# A minibinder for a DUF5004 domain-containing protein

The surface to be covered belongs to a DUF5004 domain-containing protein from Bacteroidota. It combines a helical stretch bearing leucine and aromatic side chains, small parts of the strands, and loops rich in glycine.

The target sequence, which may be one domain of the protein: MKKLIFILISAAIFFSGCKKSEEEDKYNPSTDGLIGSWLSKGDNVAELLRVYFQVDSITAVFHENNTYNVVSYSGGTPTNYNGTFVQTKPTSGTIWTIKLLQSAPTSVTSEGIFEITGKTPNFLLTYEVVQTEPNIGATPPTPEAGFGSSNGGLLAMMNVQKFVYVPK

The starting binder, 69 residues in three helices: MAFSEESLKELAELFNEVKEIYKGEKNEEAFERVYEKIIELEPRYADDEQFAALLKVALSILKKLEKKL

Co-folded model of the target and the binder:
Amino acid sequence: MKKLIFILISAAIFFSGCKKSEEEDKYNPSTDGLIGSWLSKGDNVAELLRVYFQVDSITAVFHENNTYNVVSYSGGTPTNYNGTFVQTKPTSGTIWTIKLLQSAPTSVTSEGIFEITGKTPNFLLTYEVVQTEPNIGATPPTPEAGFGSSNGGLLAMMNVQKFVYVPK
Amino acid sequence: MAFSEESLKELAELFNEVKEIYKGEKNEEAFERVYEKIIELEPRYADDEQFAALLKVALSILKKLEKKL
């Protein structure tokens, strides 16, 4: 199944896209926040994940219906995470807050911050969250303290994750 | 991945102790207490890859805090 899927997708995308109209990606970070598709590879993967959990890359999709799908890859092995999220635009500054309610593979609540920088078509997502439920002694970062502030600064920048925006 | 109720409690206790050292309890006795806890936990959870990874994170943080003394 897996081999057939990637071959057919490659061919189908080329021909079934059948000259898709050149629809412009209308992504606007100030209104959309996380909505869209994101990719993290190499040194963009947070040191915590890359060094201690051997994560090579991460894909993340945040949907307009407030569901998300994240896939982490370690040695070519995918792990799929799904759930819902709530993002809150700041009243001042550029750092948003986020709460994630993972439903699969297990129930996990995470909280943190993110900021999107750059200009069309090149956006960078900087993202820092911690698990708050089940409680493992972690405390989330805050917009006031900024990136590197999870667990009162204990992790420094180790828990800061970066993604590049993937256009439609 | 799911942690058992017991392992969740132990993780929370461990990271709370590390946090207390960060806040101000930076003395040899406090560091030794937390290092001993990590040493005790390590063999008990050797086959739990995610727990073991979190122990390594705690150890890395402790070493960084100790160097700042």
């Amino acid at each position: 199944m897996k081999k057939l899927i990637f071959i057919l997708i490659s061919a189908a995308i080329f021909f079934s896209g059948c000259k898709k109209s050149e629809e412009e990606d209308k992504y606007n970070p100030s209104t959309d926040g996380l909505i869209g598709s994101w990719l993290s590879k190499g040194d963009n993967v947070a040191e915590l994940l890359r060094v201690y959990f051997q994560v090579d890359s991460i894909t993340a999709v945040f949907h307009e219906n407030n569901t998300y799908n994240v896939v982490s890859y370690s040695g070519g092995t995918p792990t799929n995470y799904n759930g819902t999220f709530v993002q809150t635009k700041p009243t001042s500054g550029t750092i948003w807050t986020i709460k994630l309610l993972q439903s699969a593979p297990t129930s996990v609540t995470s909280e943190g911050i993110f900021e999107i920088t750059g200009k069309t078509p090149n956006f960078l997502l900087t993202y820092e969250v911690v698990q708050t439920e089940p409680n493992i002694g972690a405390t989330p970062p805050t917009p006031e303290a900024g990136f590197g502030s999870s667990n009162g600064g204990l992790l420094a920048m180790m828990n800061v994750q970066k993604f590049v925006y993937v256009p439609k | 991945m799911a942690f058992s109720e017991e392992s969740l409690k132990e993780l929370a206790e461990l990271f709370n102790e590390v946090k207390e050292i960060y806040k101000g309890e930076k003395n040899e006795e406090a560091f030794e207490r937390v290092y001993e806890k990590i040493i005790e936990l390590e063999p008990r959870y050797a086959d739990d890859e995610q727990f073991a990874a979190l122990l390594k994170v705690a150890l890395s943080i402790l070493k960084k805090l100790e160097k700042k003394l």

All structures and binding changes here are computed, not measured. Each variant is built on and compared with the working design, the best so far. The starting binder has no reliably modelled position on the target, so its contacts are unknown.

## The binder's helices and N-terminus

Does S60L, in the binder's third helix, leave predicted binding unchanged? Yes, essentially, and it is not kept. Leucine offers more nonpolar surface than serine, but the binder's placement remains uncertain.

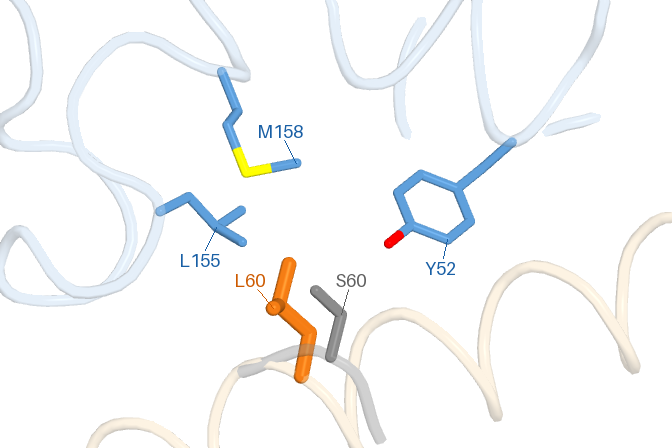
S60L with target Tyr52, Leu155 and Met158; in close-ups the old side chain is gray, the new one orange and the target's residues blue. These views use one predicted model apiece and draw its polar contacts as dashes; the text counts only contacts that most of the models share.

Would A12K, in the first helix, be expected to bind better or worse than the working design? Neither, so Ala12 stays. With the long, positively charged side chain there is still no dependable arrangement to interpret.

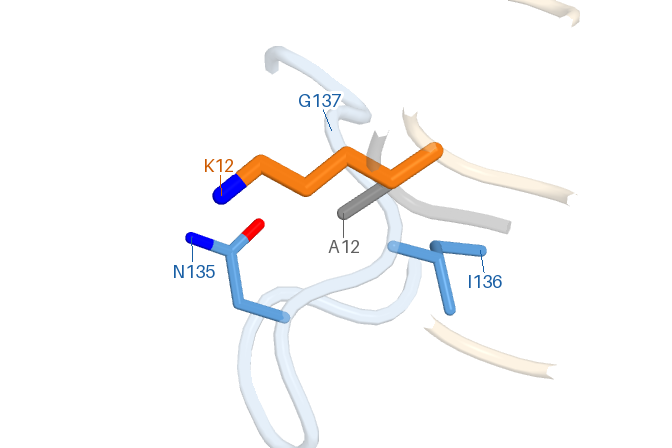
A12K with target Asn135, Ile136 and Gly137.

Does V57P, in the third helix, strengthen or weaken the modelled complex? It weakens it and is dropped. No contacts can be assigned, but proline lacks the backbone NH that helical hydrogen bonding needs, so it may distort the helix.

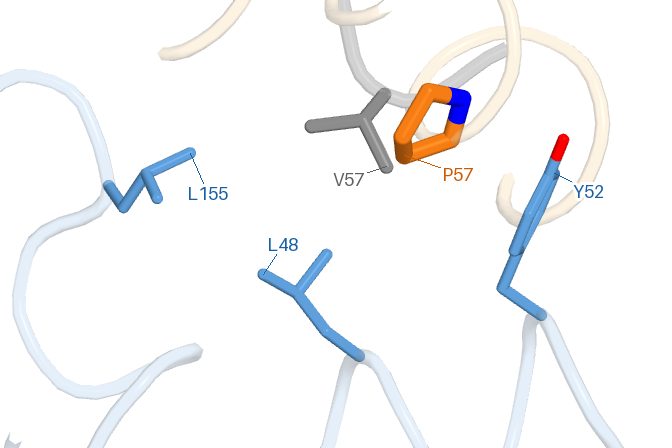
V57P with target Leu48, Tyr52 and Leu155.

Is the L11D variant, altered in the first helix, a stronger or a weaker predicted binder? A weaker one, and Leu11 stays. The docking is still unresolved. Plausibly this position needs a sizeable hydrophobic side chain, and aspartate is short, charged and poor at forming helices.

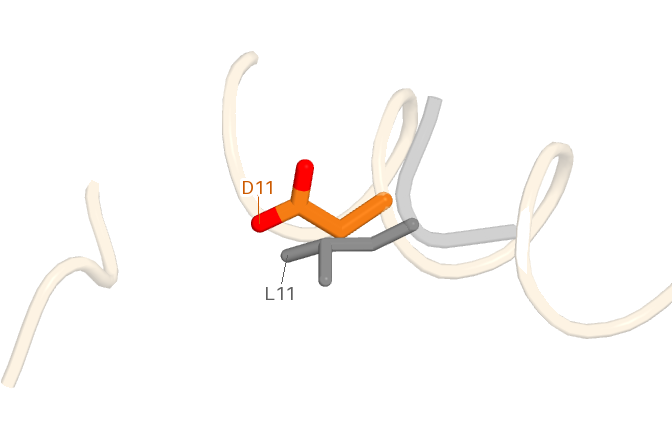
L11D, with the old binder laid onto the new pose and no target residue close enough to draw.

Does A30K+P43K, which puts two lysines in the second helix, hurt predicted binding? No, the pair is about neutral and is not carried forward. The binder still finds no definite position, and neither lysine is tested alone.

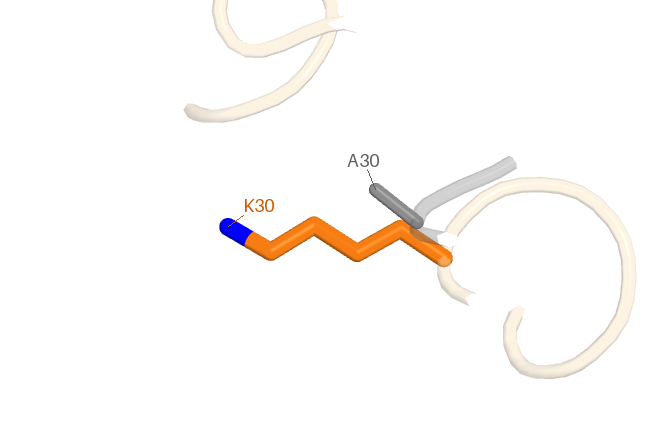
A30K, with no target residue close enough to draw.

How is predicted binding affected by A2V+I61V, in the N-terminal loop and third helix? Positively, and this becomes the working design. The binder now has a credible placement, with its Val2 against target Thr106 and its Val61 against target Leu154. Both valines may supply compact nonpolar contacts, but because they arrive together neither can take the credit.

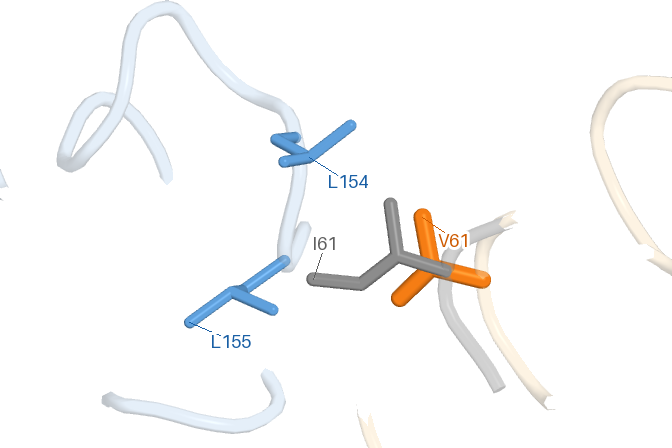
I61V with target Leu154 and Leu155.

## Around the target's Leu154

Binder Leu65, in the third helix, only grazes target Leu154. Does L65I leave predicted binding unchanged? Yes, near enough, so leucine stays. Isoleucine makes the same marginal contact, and moving a side-chain branch probably matters little at the rim of an interface.

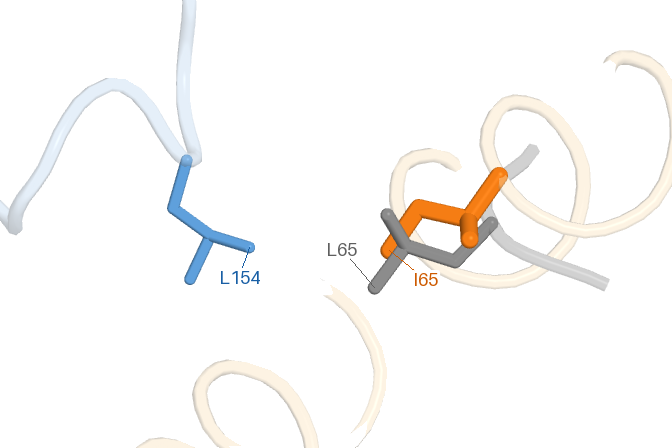
L65I with target Leu154.

Binder Phe15, in the first helix, brushes target Ile136 and Leu154. Would F15L be expected to bind better or worse? Far better, and it joins the working design.

Leu15 settles against target Gly137 and Ala138, and binder Lys19 gains a hydrogen bond to target Asn151. Glycine and alanine leave the loop's backbone exposed, with little to cradle a rigid ring. The smaller leucine probably lets the helix sit more snugly against it.

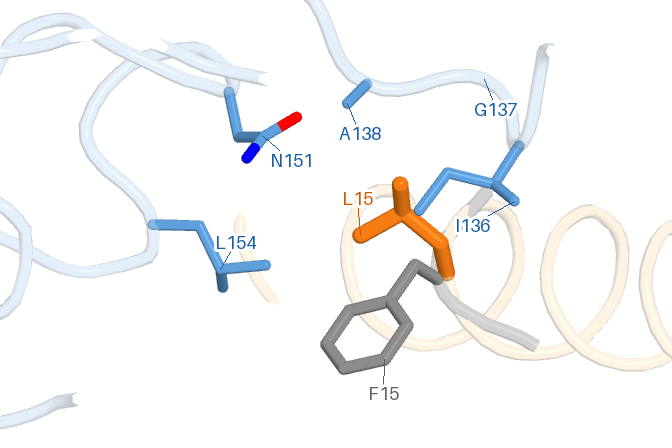
F15L with target Ile136, Gly137, Ala138, Asn151 and Leu154.

Binder Lys64, in the third helix, lightly touches target Glu47 and Met158. Does K64I strengthen or weaken the modelled complex? It weakens it greatly and is dropped. The binder no longer docks convincingly. Lost attraction to the acidic Glu47 could contribute, as could a β-branched residue in the helix, but such faint contacts do not explain so large a fall.

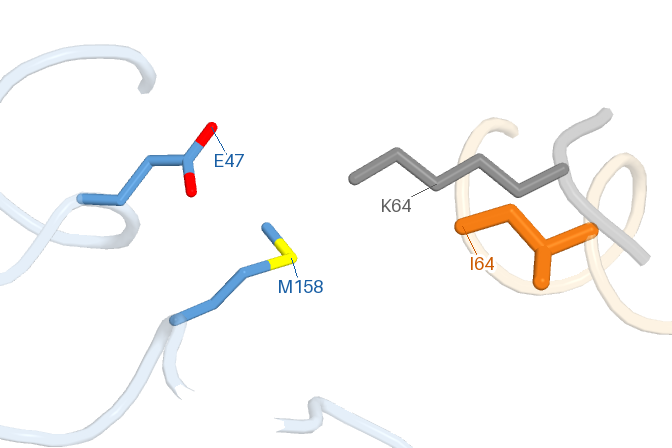
K64I with target Glu47 and Met158.

Binder Tyr22, in the first helix, lies against target Gly153 and Leu154 and hydrogen-bonds to the Gly153 backbone. Is Y22M a stronger or a weaker predicted binder? A much weaker one, so tyrosine stays.

Met22 still meets both residues, but the backbone hydrogen bond disappears, as does the bond from binder Lys19 to target Asn151. Nonpolar contact alone seems insufficient here. Tyrosine provides both a flat ring to cover the glycine and a hydroxyl to bond with it.

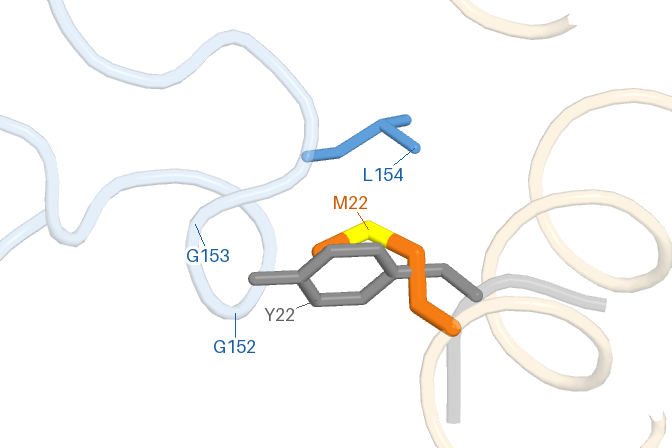
Y22M with target Gly152, Gly153 and Leu154.

Does Y22V, replacing the same tyrosine beside target Gly153 and Leu154, hurt predicted binding? Yes, severely, and it is discarded. This time the binder's whole placement becomes uncertain. Valine has no hydroxyl and is probably too short to reach across to the loop.

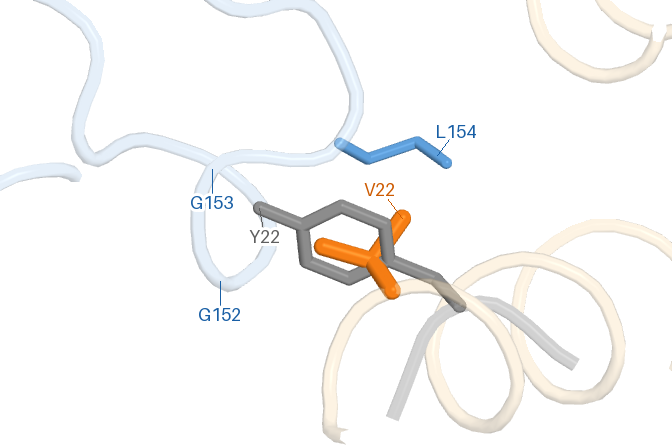
Y22V with target Gly152, Gly153 and Leu154.

## The Ile136 loop, the target's helix and Gly153

Binder Leu8, in the first helix, rests on target Pro134. How is predicted binding affected by L8S? Positively, and the replacement is carried forward.

Ser8 only skims target Asn135 and Ile136, and binder Lys19 loses its hydrogen bond to target Asn151. These contacts do not account for the gain, though a smaller side chain might relieve crowding against the loop. The result also suggests that the Lys19 bond to Asn151 is dispensable.

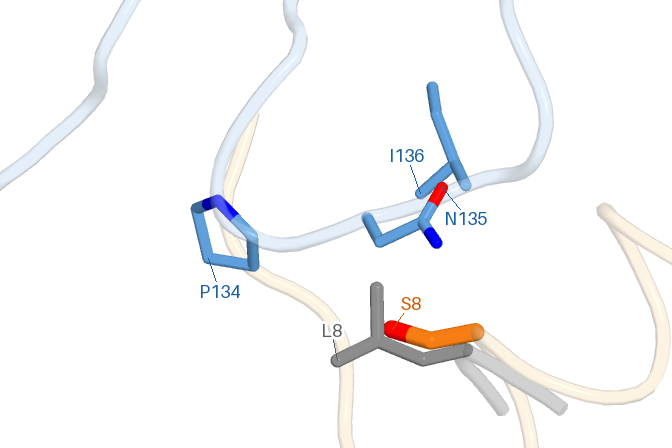
L8S with target Pro134, Asn135 and Ile136.

Binder Leu11 now sits against target Ile136. Does L11V leave predicted binding unchanged? No, it goes down, and leucine is retained.

Val11 still touches Ile136, but the binder's N-terminus rearranges. Met1 gains contact with target Leu48, Val2 moves from target Thr106 to Val108, and the backbone hydrogen bond to target Gln131 passes from Met1 to Phe3. Binder Leu54 also loses target Phe53. Together with L11D, this suggests that leucine's length and helical preference help hold the region in place.

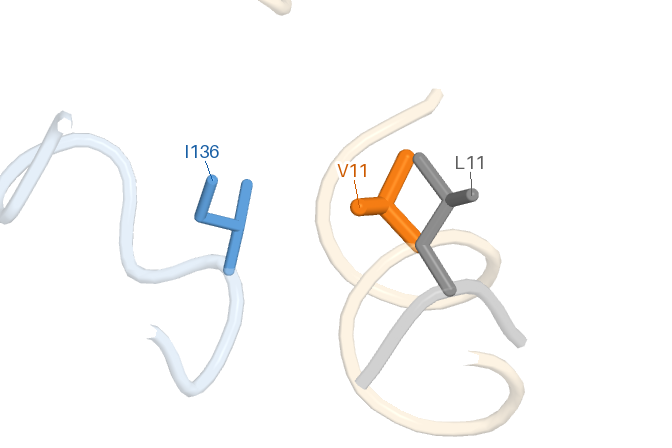
L11V with target Ile136.

Binder Ser60 now hydrogen-bonds to target Tyr52. Would S60D be expected to bind better or worse? Better, and it enters the working design.

Asp60 keeps the hydrogen bond and also presses against the tyrosine. A carboxylate is a good acceptor for a phenolic hydroxyl, and the extra reach probably improves the fit. Leucine, neutral here earlier, cannot make that side-chain bond, although it was tried before the binder had a settled position.

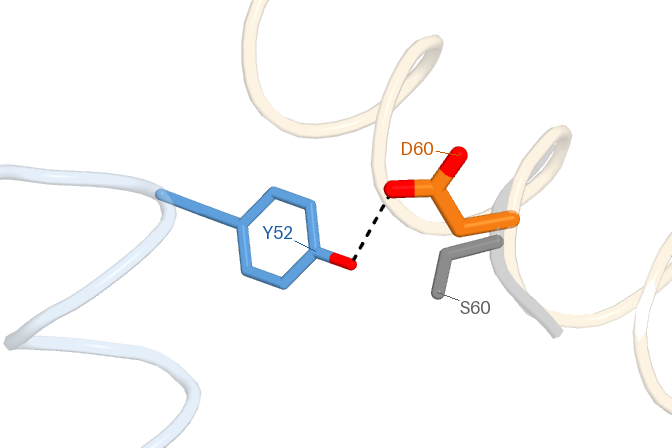
S60D with target Tyr52.

Binder Met1 contacts target Phe53, and its backbone hydrogen-bonds to target Gln131. Does M1F strengthen or weaken the modelled complex? It weakens it, so methionine stays. Phe1 preserves both interactions, which leaves the loss unexplained by contacts. Flexible methionine may simply adapt to the space better than a rigid ring.

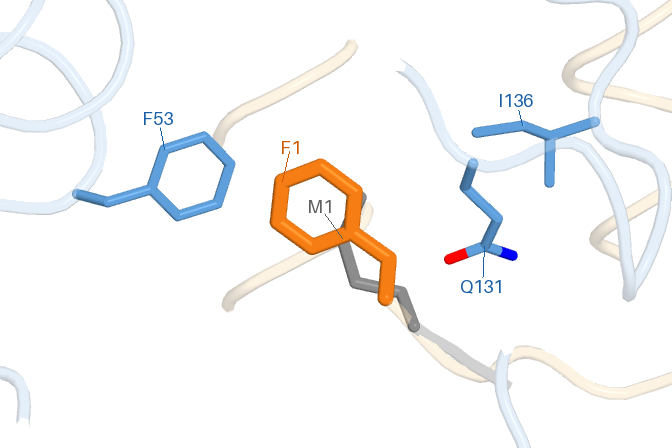
M1F with target Phe53, Gln131 and Ile136.

Binder Ala53, in the third helix, lies against the target's Phe53. Is A53I a stronger or a weaker predicted binder? Neither, and alanine is kept. Ile53 reaches target Tyr52 as well as Phe53, but binder Gln50 loses its contact with Phe53. The added bulk appears to trade one contact for another.

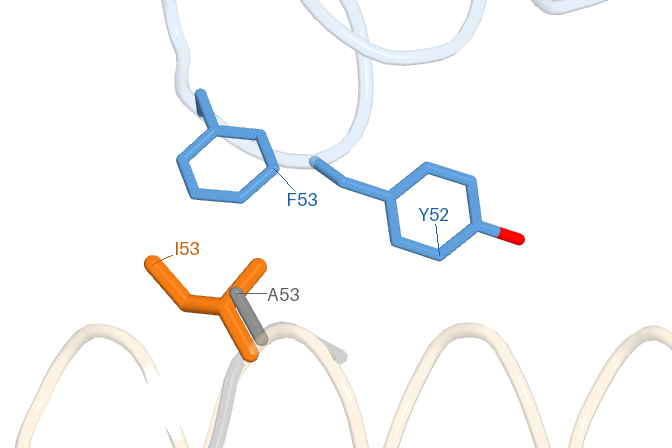
A53I with target Tyr52 and Phe53.

Binder Tyr22 still covers target Gly153 and Leu154 and bonds to the Gly153 backbone. Does Y22Q hurt predicted binding? Yes, and it is not kept.

Gln22 touches Leu154 but loses Gly153 and its hydrogen bond, while binder Lys19 gains a bond to target Thr139. Polarity alone does not appear to substitute for tyrosine. All three replacements suggest that the site favors a ring holding a hydroxyl at the right distance.

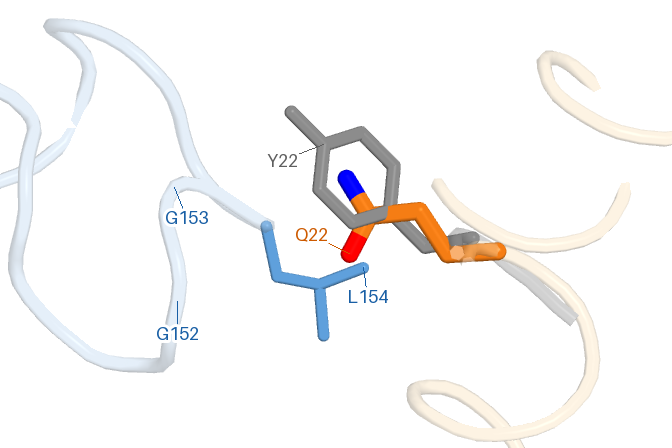
Y22Q with target Gly152, Gly153 and Leu154.

## What the target wants from a binder

The best design carries A2V+L8S+F15L+S60D+I61V. Its predicted binding is far better than the starting binder's, and its interface is modelled with confidence.

Its sequence: MVFSEESSKELAELLNEVKEIYKGEKNEEAFERVYEKIIELEPRYADDEQFAALLKVALDVLKKLEKKL

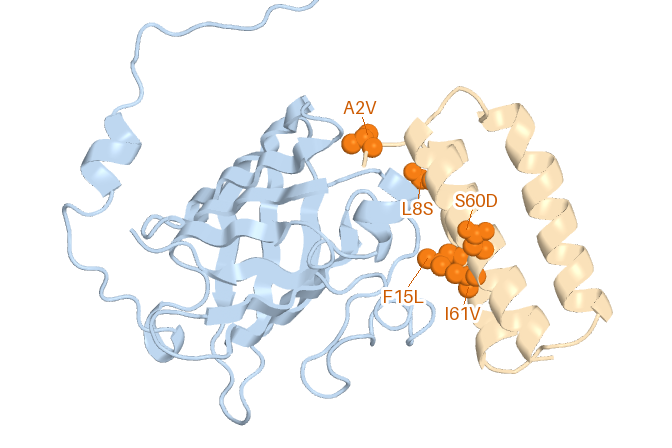
The whole final complex, with the target pale blue, the binder pale orange and the side chains that differ from the start as orange spheres.

Along the target's loops, the predictions favor a closely fitting first helix. Binder Leu11 meets target Ile136, and Leu15 suits Gly137 and Ala138 far better than phenylalanine does. Binder Tyr22 covers Gly153 and Leu154 while bonding to the backbone. Position 8 does better with a small serine than with leucine. Binder Lys19 bonds to the Gly137 backbone and touches Asn151, and Val18 joins Val61 against target Leu154.

At the target's helix, the predictions favor nonpolar contact plus a hydrogen-bond acceptor, Asp60, for target Tyr52. Binder Lys56 and Val57 also meet that tyrosine, with Val57 reaching Leu48. Binder Met1, Gln50, Ala53 and Leu54 surround target Phe53. The N-terminus completes the interface, with Met1's backbone bonded to target Gln131, Val2 on Thr106 and Pro134, and Phe3 on Ile136. Several of these positions are never varied, and the valines at 2 and 61 are supported only as a pair.

The predictions disfavor methionine, valine or glutamine at binder position 22, aspartate or valine at 11, phenylalanine at 1 or 15, proline at 57 and isoleucine at 64. Added hydrophobic bulk brings no predicted gain in these variants, so the better guide is a side chain sized to its site, with polar groups placed where the target can answer them.